The target was region 4 of sigma-70 from Actinomycetes.

Target sequence: MLSGMTALEDLQKLAERVREASQALETLRQQRDALIRDVRRSTDHTVPEIAEAAGVSQATVKTVVRGVR

Starting antibody Fv, with each chain numbered sequentially: VH: QITLKESGPTLVKPTQTLTLTCTFSGFSLGAGDPPISWIRQPPGKALEWLASITGADSKRYNPSLKSRLTVTKDTSKNQVVLTMTNMDPVDTATYYCARVLEGALDYWGQGTLVTVSS VL: DIQMTQSPSSLSTSVGDRVTITCRASQDVSDDLAWYQQKPGKAPKLLIYDATSLQSGVASRFSGSGSGTDFTFTISSLQPEDVATYFCQQIYNRNPTFGQGTKLEIK

The predicted pose of the binder on its target:
């Protein structure tokens, strides 16, 4: 039988790890999106090729590129 | 202002090698810059993509012509060079260079007509 | 590879008329399609990219629509300076191919 304080401490620790993981994910998403833009600008790679390499939809590639244009 | 201009011979005999130079200004061809492509148009016919080159020296060729094509660049001179071997009368066309921006060709040279004839 | 077929091959119409040109791809090209204008003796000029987006400096009477395999290019009110040949181009795959063109004339 868990005490209320121990269970709340465990929940708080997990919630902080979730926040840290979310921030790391957002940083990586921004780095990925910047690289998508760089590849699209400076190479002859097609939208389908970039989408496959980046693990995103072709629509996402277009949205990322269009937002800088 | 962005410009491109093709130069080279206007008359080539069958079997000879064609060398065309694209000289551009108003933009760079560095590792982060848009690529340059070569395109041709036979009189009264559709445009045909030939080759492209990036500032990082990556090159692509039309697969039906790739054994005959070489594209190179000299970024210090703002030049891209196309070489096409074993010319034939069917290769008579206007040859263009153009800048590639996100797949589309946003700036074109004026073109140069190359006639292949005995 | 991907074949682009334009219709009609030519047309002749009056100043002020609405002009419609179609382009059909032999397979799905998403919206990775451009439209070019080529006046006699001149290089092509980019008008439309991504099927529907107007290139900077291009008159608003030009527009594009469609996705997938069927695309339409429209001039809302034909002007005398629009006499040209119009081409579509797919940029979906590694061998970007052009339509055969539509020659537009004024009656």
């Amino acid at each position: 039988m868990l005490s209320g304080m121990t269970a709340l401490e465990d929940l708080q620790k997990l919630a902080e790890r979730v926040r840290e993981a979310s921030q790391a994910l957002e940083t990586l998403r921004q780095q990925r999106d910047a690289l998508i833009r760089d590849v699209r600008r400076s190479t002859d790679h097609t939208v389908p090729e970039i989408a496959e390499a980046a693990g995103v939809s072709q629509a996402t590639v277009k949205t990322v590129v269009r937002g800088v244009r | 202002q962005i410009t491109l201009k093709e130069s080279g011979p206007t008359l080539v005999k069958p079997t000879q090698t064609l060398t065309l130079t694209c000289t551009f200004s108003g933009f760079s061809l560095g590792a982060g810059d848009p690529p340059i492509s070569w395109i041709r148009q036979p009189p009264g016919k559709a445009l045909e993509w030939l080759a492209s080159i990036t500032g990082a020296d990556s090159k692509r060729y039309n697969p039906s012509l790739k054994s005959r094509l070489t594209v190179t660049k000299d970024t210090s001179k703002n030049q891209v060079v196309l070489t096409m071997t074993n010319m034939d009368p069917v290769d008579t066309a206007t040859y263009y260079c153009a800048r590639v921006l996100e797949g589309a060709l946003d700036y074109w040279g004026q073109g140069t007509l190359v006639t292949v004839s005995s | 590879d991907i074949q682009m077929t334009q219709s009609p091959s030519s047309l002749s119409t009056s100043v002020g008329d609405r002009v419609t040109i179609t382009c059909r791809a032999s397979q799905d090209v998403s919206d990775d399609l451009a439209w070019y204008q080529q006046k006699p003796g001149k290089a092509p000029k980019l008008l439309i990219y991504d099927a529907t987006s107007l290139q900077s400096g291009v008159a608003s009477r030009f527009s594009g629509s469609g996705s997938g395999t069927d695309f339409t290019f429209t001039i809302s009110s034909l002007q005398p300076e629009d006499v040209a040949t119009y081409f579509c181009q797919q940029i979906y795959n590694r061998n970007p191919t052009f339509g055969q063109g539509t020659k537009l004339e004024i009656k």

All structures and effects on binding described here were predicted by computation, not measured.

## Variant 1: light Arg94Pro

Light Arg94Pro, in CDR-L3, ranked higher than the starting design and became the running best. The arginine had formed a salt bridge with target Glu49, which proline only grazed. Heavy Arg60 also lost a hydrogen bond to the backbone of target Asp44, but light Tyr92 gained a backbone hydrogen bond to target Thr46. Proline restricts the main chain, and may have favored a loop shape worth more than the charge pair.

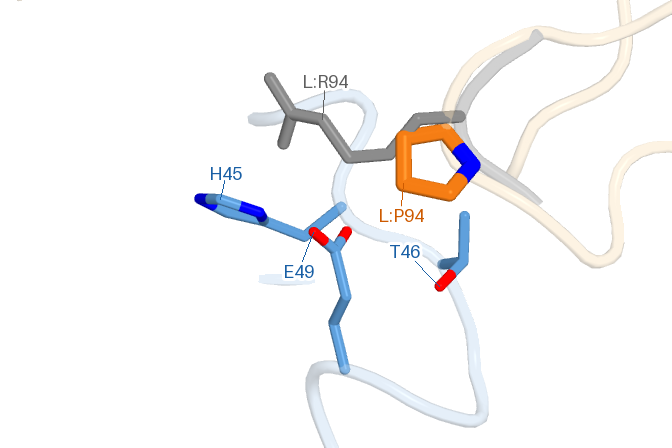
Light Arg94Pro is shown with the old side chain in gray, the new one in orange, and target His45, Thr46 and Glu49 in blue. Only one of the repeated predictions is pictured each time, with dashes for its possible hydrogen bonds; the text follows the consensus of the predictions, so the two can differ.

## Variant 2: heavy Gly103Leu

Heavy Gly103Leu, in CDR-H3, was predicted to be strongly deleterious. Glycine had only brushed target Arg40, whereas leucine pressed against target Asp44. Elsewhere, target Lys62 exchanged a salt bridge with light Asp50 for a hydrogen bond with light Ser30. A bulky nonpolar group probably suited this charged site poorly and shifted the surrounding contacts.

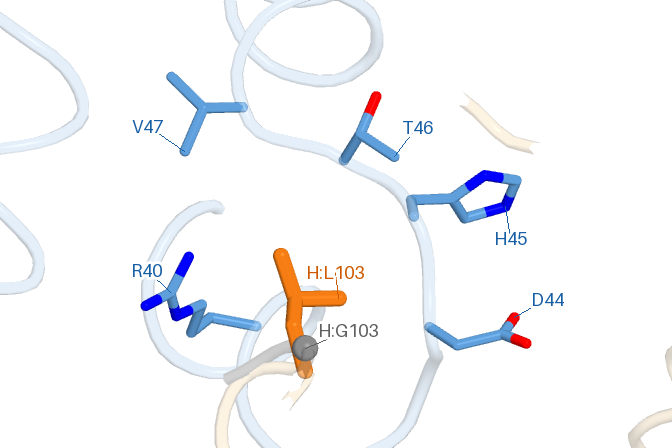
Heavy Gly103Leu is shown with target Arg40 and Asp44 through Val47.

## Variant 3: heavy Glu102Arg and light Pro94Arg

Combining heavy Glu102Arg with light Pro94Arg gave a predicted loss. In CDR-H3, Arg102 kept the backbone hydrogen bond to target Arg40 and touched target Val65, but lost the packing against Arg40 and the salt bridge to target Arg69. The light mutation restored the salt bridge to target Glu49 and removed the bond from light Tyr92 to target Thr46. Because it undid variant 1, it could have explained the loss alone.

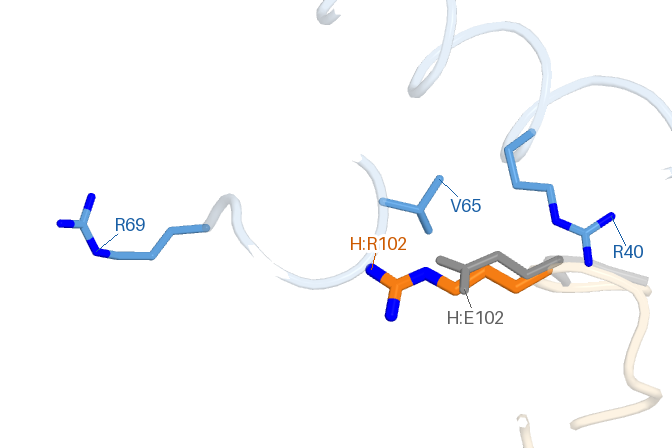
Heavy Glu102Arg is shown with target Arg40, Val65 and Arg69.

## Variant 4: light Pro94Tyr

Light Pro94Tyr ranked far lower than the running best. Proline had lightly touched target Thr46 and Glu49, and the much larger tyrosine only skimmed Thr46. Nearby, light Tyr92 lost its hydrogen bonds to target Thr46 and Gln58. Together with the arginine result, this suggested that position 94 mattered mainly for how it arranged CDR-L3.

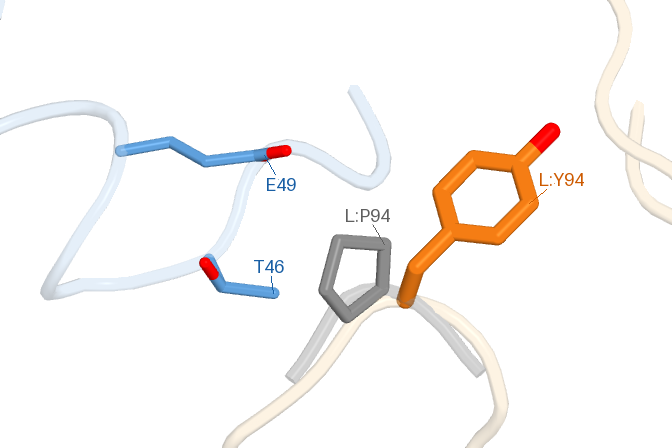
Light Pro94Tyr is shown with target Thr46 and Glu49.

## Variant 5: heavy Pro34Asp

Heavy Pro34Asp, in CDR-H1, produced a large predicted loss. Proline had rested against target Arg41. Although aspartate can pair with arginine, the variant could not be placed reliably on the target, so its contacts were unknown. The loop may have needed the shape or rigidity of the proline ring.

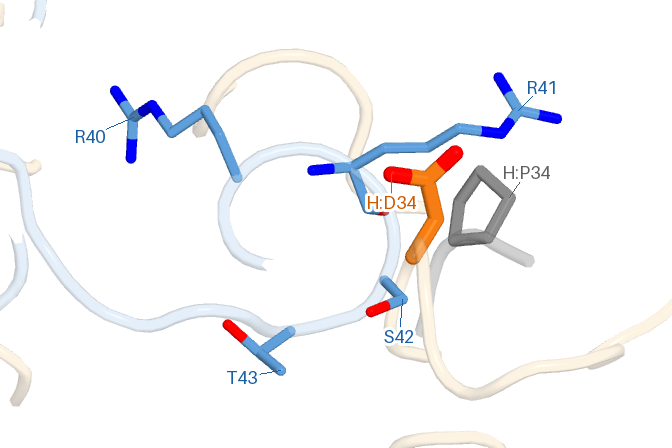
Heavy Pro34Asp is overlaid on the earlier design's pose, with target Arg40 through Thr43.

## Variant 6: heavy Glu102Asn and light Asn93Ser

Heavy Glu102Asn and light Asn93Ser were together predicted to be neutral, and the pair was not kept. Heavy Asn102 lost the salt bridge to target Arg69 but preserved the packing and backbone hydrogen bond with target Arg40. Light residue 93, in CDR-L3, had little contact with target Thr46 in either form. The Arg69 salt bridge therefore seemed dispensable, unless the mutations offset each other.

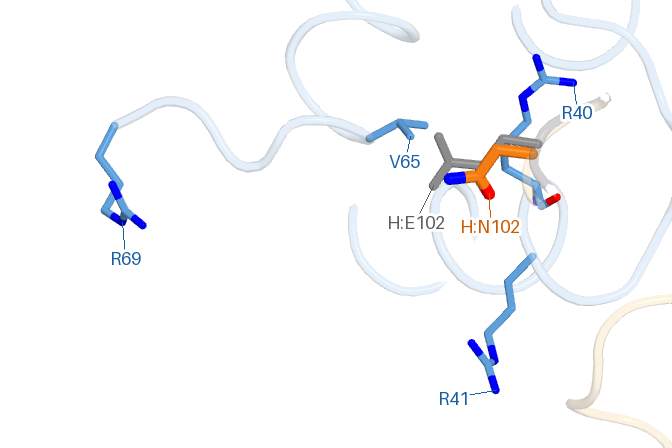
Heavy Glu102Asn is shown with target Arg40, Arg41, Val65 and Arg69.

## Variant 7: heavy Pro35Ala and light Pro94Glu

With heavy Pro35Ala and light Pro94Glu, the design ranked far lower. Heavy Pro35, in CDR-H1, had lain against target Ser42 and Thr43, while light Pro94 sat beside target Thr46 and Glu49. No dependable model of the new complex emerged. Removing the prolines may have loosened both loops, and glutamate may have repelled Glu49, but these effects could not be separated.

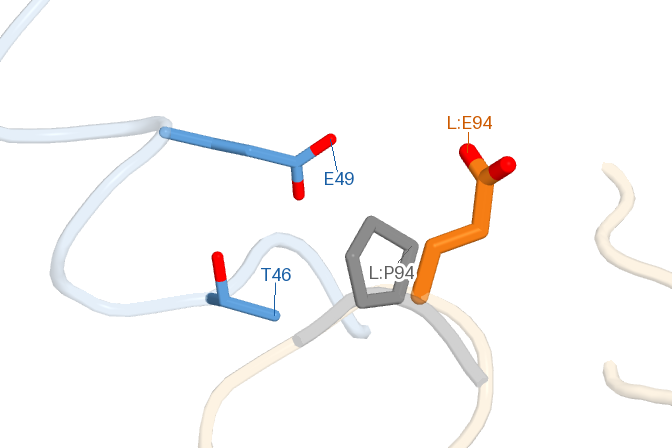
Light Pro94Glu is overlaid on the earlier design's pose, with target Thr46 and Glu49.

## Variant 8: heavy Thr54His

Heavy Thr54His, in CDR-H2, was predicted to be deleterious. Histidine contacted target Thr43 as threonine had, and heavy Pro35 gained packing against target Asp44. These contacts did not explain the loss, although the ring may have fitted less well than the compact threonine.

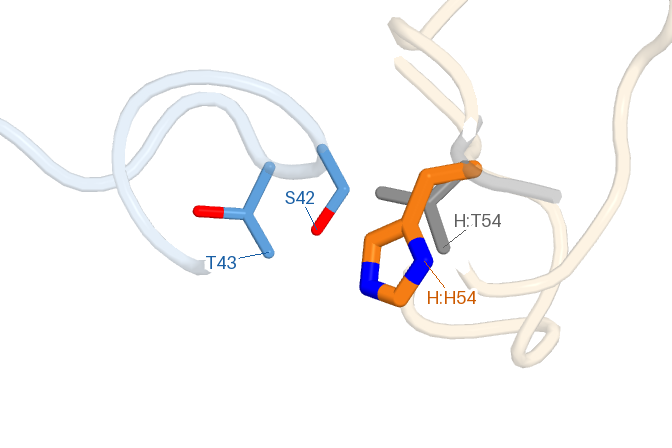
Heavy Thr54His is shown with target Ser42 and Thr43.

## Variant 9: heavy Ser52Asp and Leu101Asp

Heavy Ser52Asp and heavy Leu101Asp together brought a large predicted loss. Ser52, in CDR-H2, had formed a hydrogen bond with target Asp44, and Leu101, in CDR-H3, had marginal contact with target Arg41 and Arg69. The variant's position on the target was uncertain. Repulsion between heavy Asp52 and target Asp44 was a plausible cause, but neither mutation was tested alone.

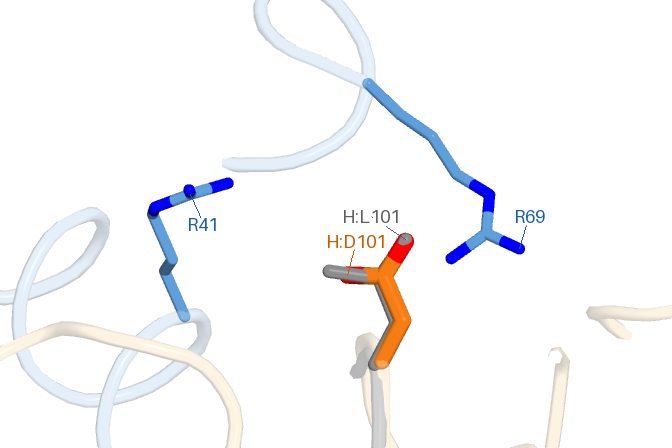
Heavy Leu101Asp is overlaid on the earlier design's pose, with target Arg41 and Arg69.

## Variant 10: heavy Pro34Thr

Heavy Pro34Thr ranked far lower than the running best. As with aspartate, replacing the proline that met target Arg41 left no trustworthy arrangement of the complex. Since threonine is uncharged, the missing proline was a likelier common cause than added charge.

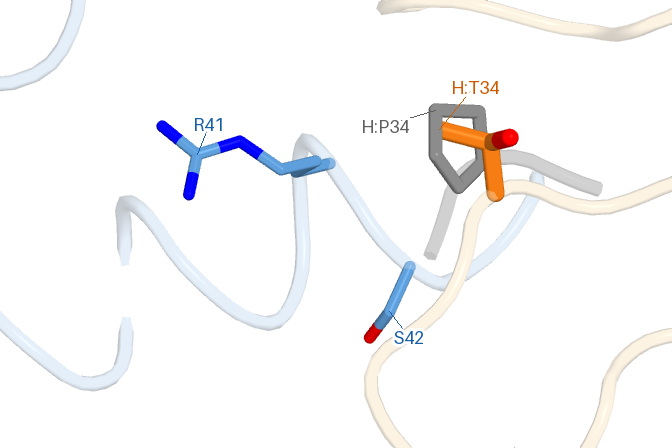
Heavy Pro34Thr is shown with target Arg41 and Ser42.

## Variant 11: heavy Ser58Glu and light Asn93Ser

Pairing heavy Ser58Glu with light Asn93Ser gave a predicted gain, and both were carried forward. In CDR-H2, Ser58 had made no consistent contact, whereas the longer glutamate reached target His45, packing against it and forming a hydrogen bond. Light Ser93, like the asparagine, only brushed target Thr46. The histidine contact offered a plausible explanation, although no variant isolated it.

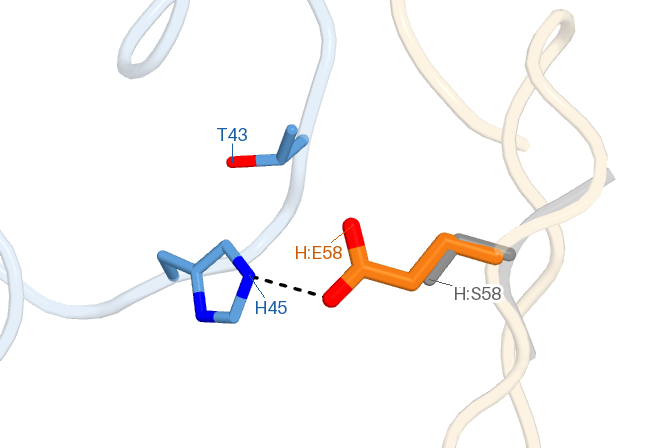
Heavy Ser58Glu is shown with target Thr43 and His45.

## Variant 12: light Asp31Lys

Light Asp31Lys, in CDR-L1, ranked lower than the new running best. Aspartate had formed a salt bridge with target Lys62, which the new lysine hardly contacted. Light Tyr92 also lost its packing against target Gln58. Reversing the charge probably replaced attraction with repulsion at this basic helix.

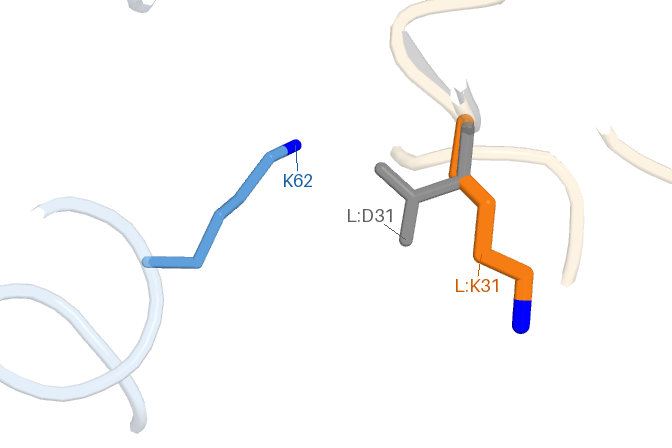
Light Asp31Lys is shown with target Lys62.

## Variant 13: light Ile91Tyr

Light Ile91Tyr, in CDR-L3, was predicted to be beneficial and joined the running best. Both side chains had only slight contact with target Arg40 and Thr46, and the changes appeared elsewhere. Light Ser30 gained a hydrogen bond to target Lys62, light Asp32 formed a salt bridge with target Arg66, and light Asp50 packed against that arginine. The larger ring may have acted indirectly, positioning the neighboring loops against the basic helix.

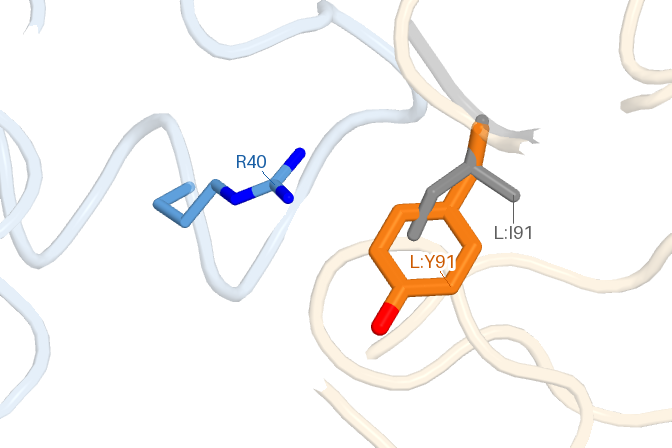
Light Ile91Tyr is shown with target Arg40.

## Variant 14: light Tyr92Phe

Light Tyr92Phe, in CDR-L3, ranked about level with the running best and was not adopted. Phenylalanine, which lacks the tyrosine hydroxyl, lost the hydrogen bond to target Gln58 but still lay against target Pro48 and Gln58. The aromatic ring thus appeared to provide most of this side chain's contribution.

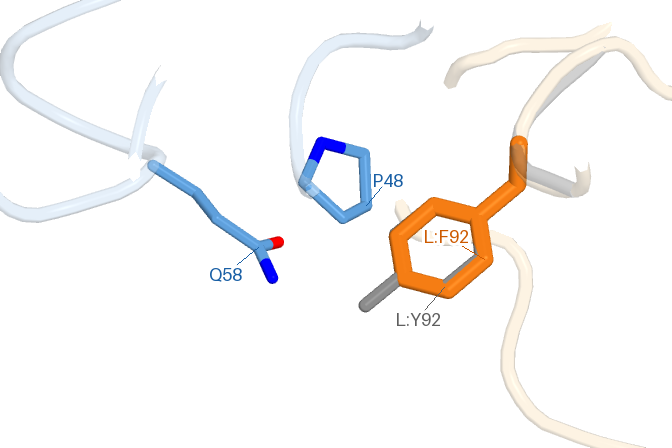
Light Tyr92Phe is shown with target Pro48 and Gln58.

## Variant 15: heavy Pro34Glu

Heavy Pro34Glu was predicted to be strongly deleterious. Glutamate lost the proline's contact with target Arg41 and instead grazed target Ser57, while heavy Pro35 no longer packed against target Asp44. The antibody had apparently shifted on the target. Aspartate, threonine and glutamate had all given large losses here, consistent with a structural role for proline.

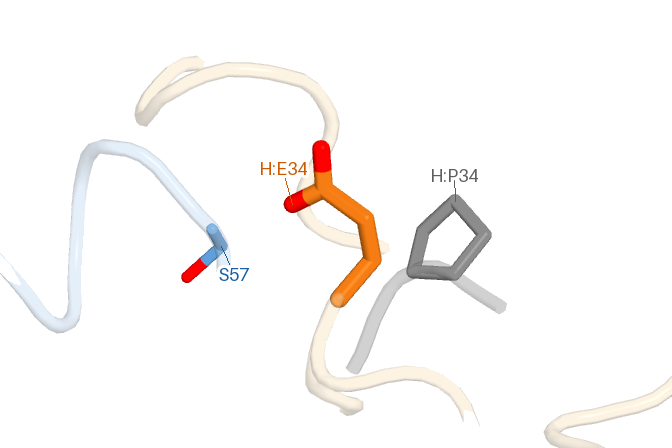
Heavy Pro34Glu is shown near target Ser57, with the old binder overlaid on the new pose.

## Variant 16: heavy Thr54Leu

Heavy Thr54Leu led to a predicted loss. Leucine kept the contact with target Thr43, but heavy Glu58 lost its packing against target His45, and heavy Arg60 lost a salt bridge to target Glu49. A backbone hydrogen bond from light Tyr92 to target Thr46 and packing of light Pro94 against Glu49 were gained without compensating. Like histidine, leucine may have been too large for this site.

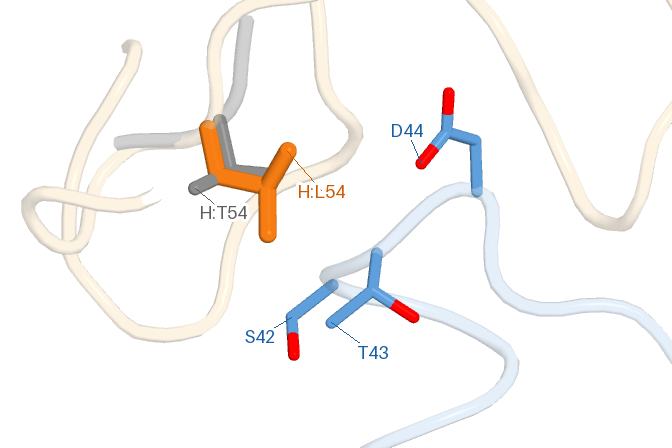
Heavy Thr54Leu is shown with target Ser42, Thr43 and Asp44.

## Variant 17: heavy Ser37Tyr and light Asp32Gly

The variant carrying heavy Ser37Tyr and light Asp32Gly ranked lower. In CDR-H1, where serine had no regular partner, tyrosine gained packing and a hydrogen bond with target Asp44. In CDR-L1, glycine gave up the salt bridges to target Lys62 and Arg66. Heavy Glu58 also lost its hold on target His45, and heavy Arg60 its salt bridge to target Glu49. The missing charge, crowding by tyrosine, or both could have been responsible.

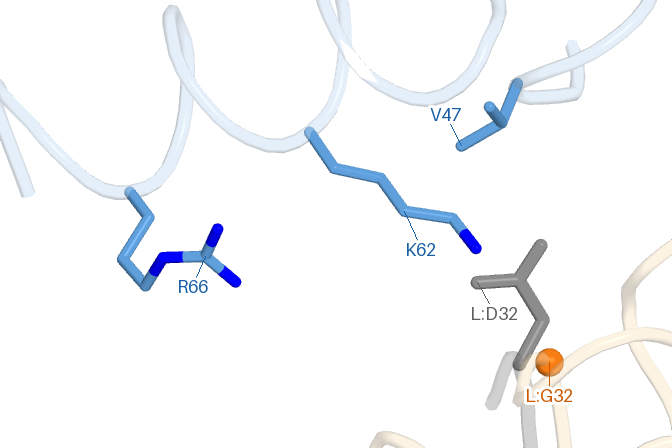
Light Asp32Gly is shown with target Val47, Lys62 and Arg66.

## Variant 18: heavy Pro35Ala

Heavy Pro35Ala on its own caused a large predicted loss. Proline had spanned target Ser42, Thr43 and Asp44, whereas alanine reached only Thr43. New packing of heavy Val100 against target Asp44 did not make up the difference. The ring probably supplied both contact surface and rigidity, and its removal may have been enough to explain variant 7.

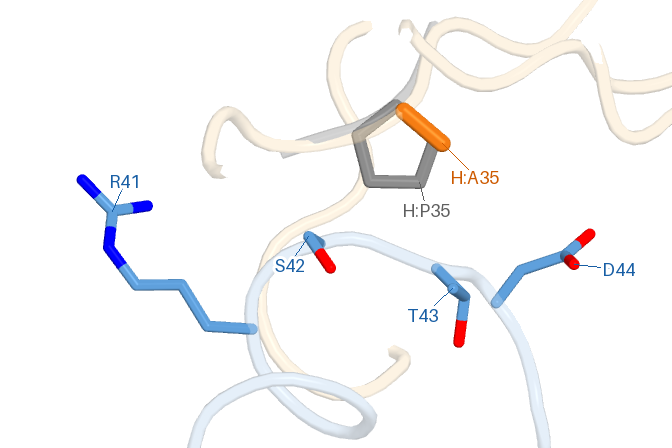
Heavy Pro35Ala is shown with target Arg41 through Asp44.

## The overall best design

Variant 13 was the overall best, carrying heavy Ser58Glu and light Ile91Tyr, Asn93Ser and Arg94Pro. It ranked far higher than the starting design, and its interface was predicted with moderate confidence.

Final sequence: VH: QITLKESGPTLVKPTQTLTLTCTFSGFSLGAGDPPISWIRQPPGKALEWLASITGADEKRYNPSLKSRLTVTKDTSKNQVVLTMTNMDPVDTATYYCARVLEGALDYWGQGTLVTVSS VL: DIQMTQSPSSLSTSVGDRVTITCRASQDVSDDLAWYQQKPGKAPKLLIYDATSLQSGVASRFSGSGSGTDFTFTISSLQPEDVATYFCQQYYSPNPTFGQGTKLEIK

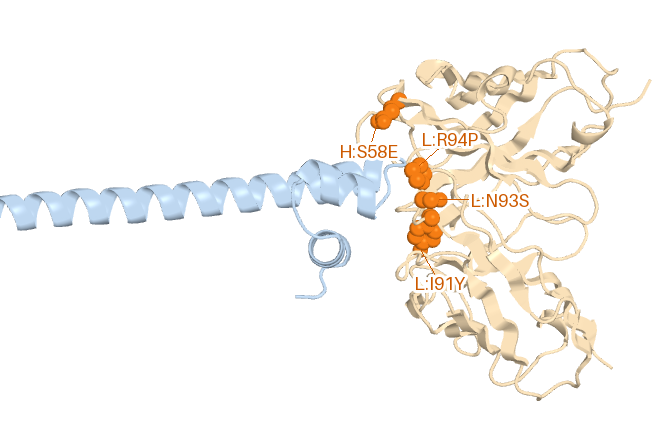
The final complex is shown with the target in pale blue, the antibody in pale orange, and side chains that differ from the start as orange spheres.

Along target Arg40 to His45, the predictions favored a close fit by mostly compact heavy chain residues. Pro34 and Pro35 covered target Arg41 to Asp44, Thr54 met target Thr43, and Ser52 formed a hydrogen bond with target Asp44. The longer heavy Glu58 and Arg60 supplied polar partners for target His45. At heavy 102, contact with target Arg40 seemed to matter more than negative charge.

On the light chain, the predictions favored acidic side chains facing target Lys62 and Arg66, as provided by Asp31, Asp32 and Asp50. An aromatic ring at light 92 covered target Pro48 and Gln58, with or without a hydroxyl. Light Tyr91 and Pro94 were preferred despite little direct contact, probably because they positioned other residues.

The changes to avoid, according to these predictions, were replacing the prolines at heavy 34, heavy 35 or light 94, adding bulk at heavy 54 or 103, and placing positive charge opposite target Lys62. Less certain evidence from paired mutations also argued against an acid beside target Asp44 and against removing light Asp32.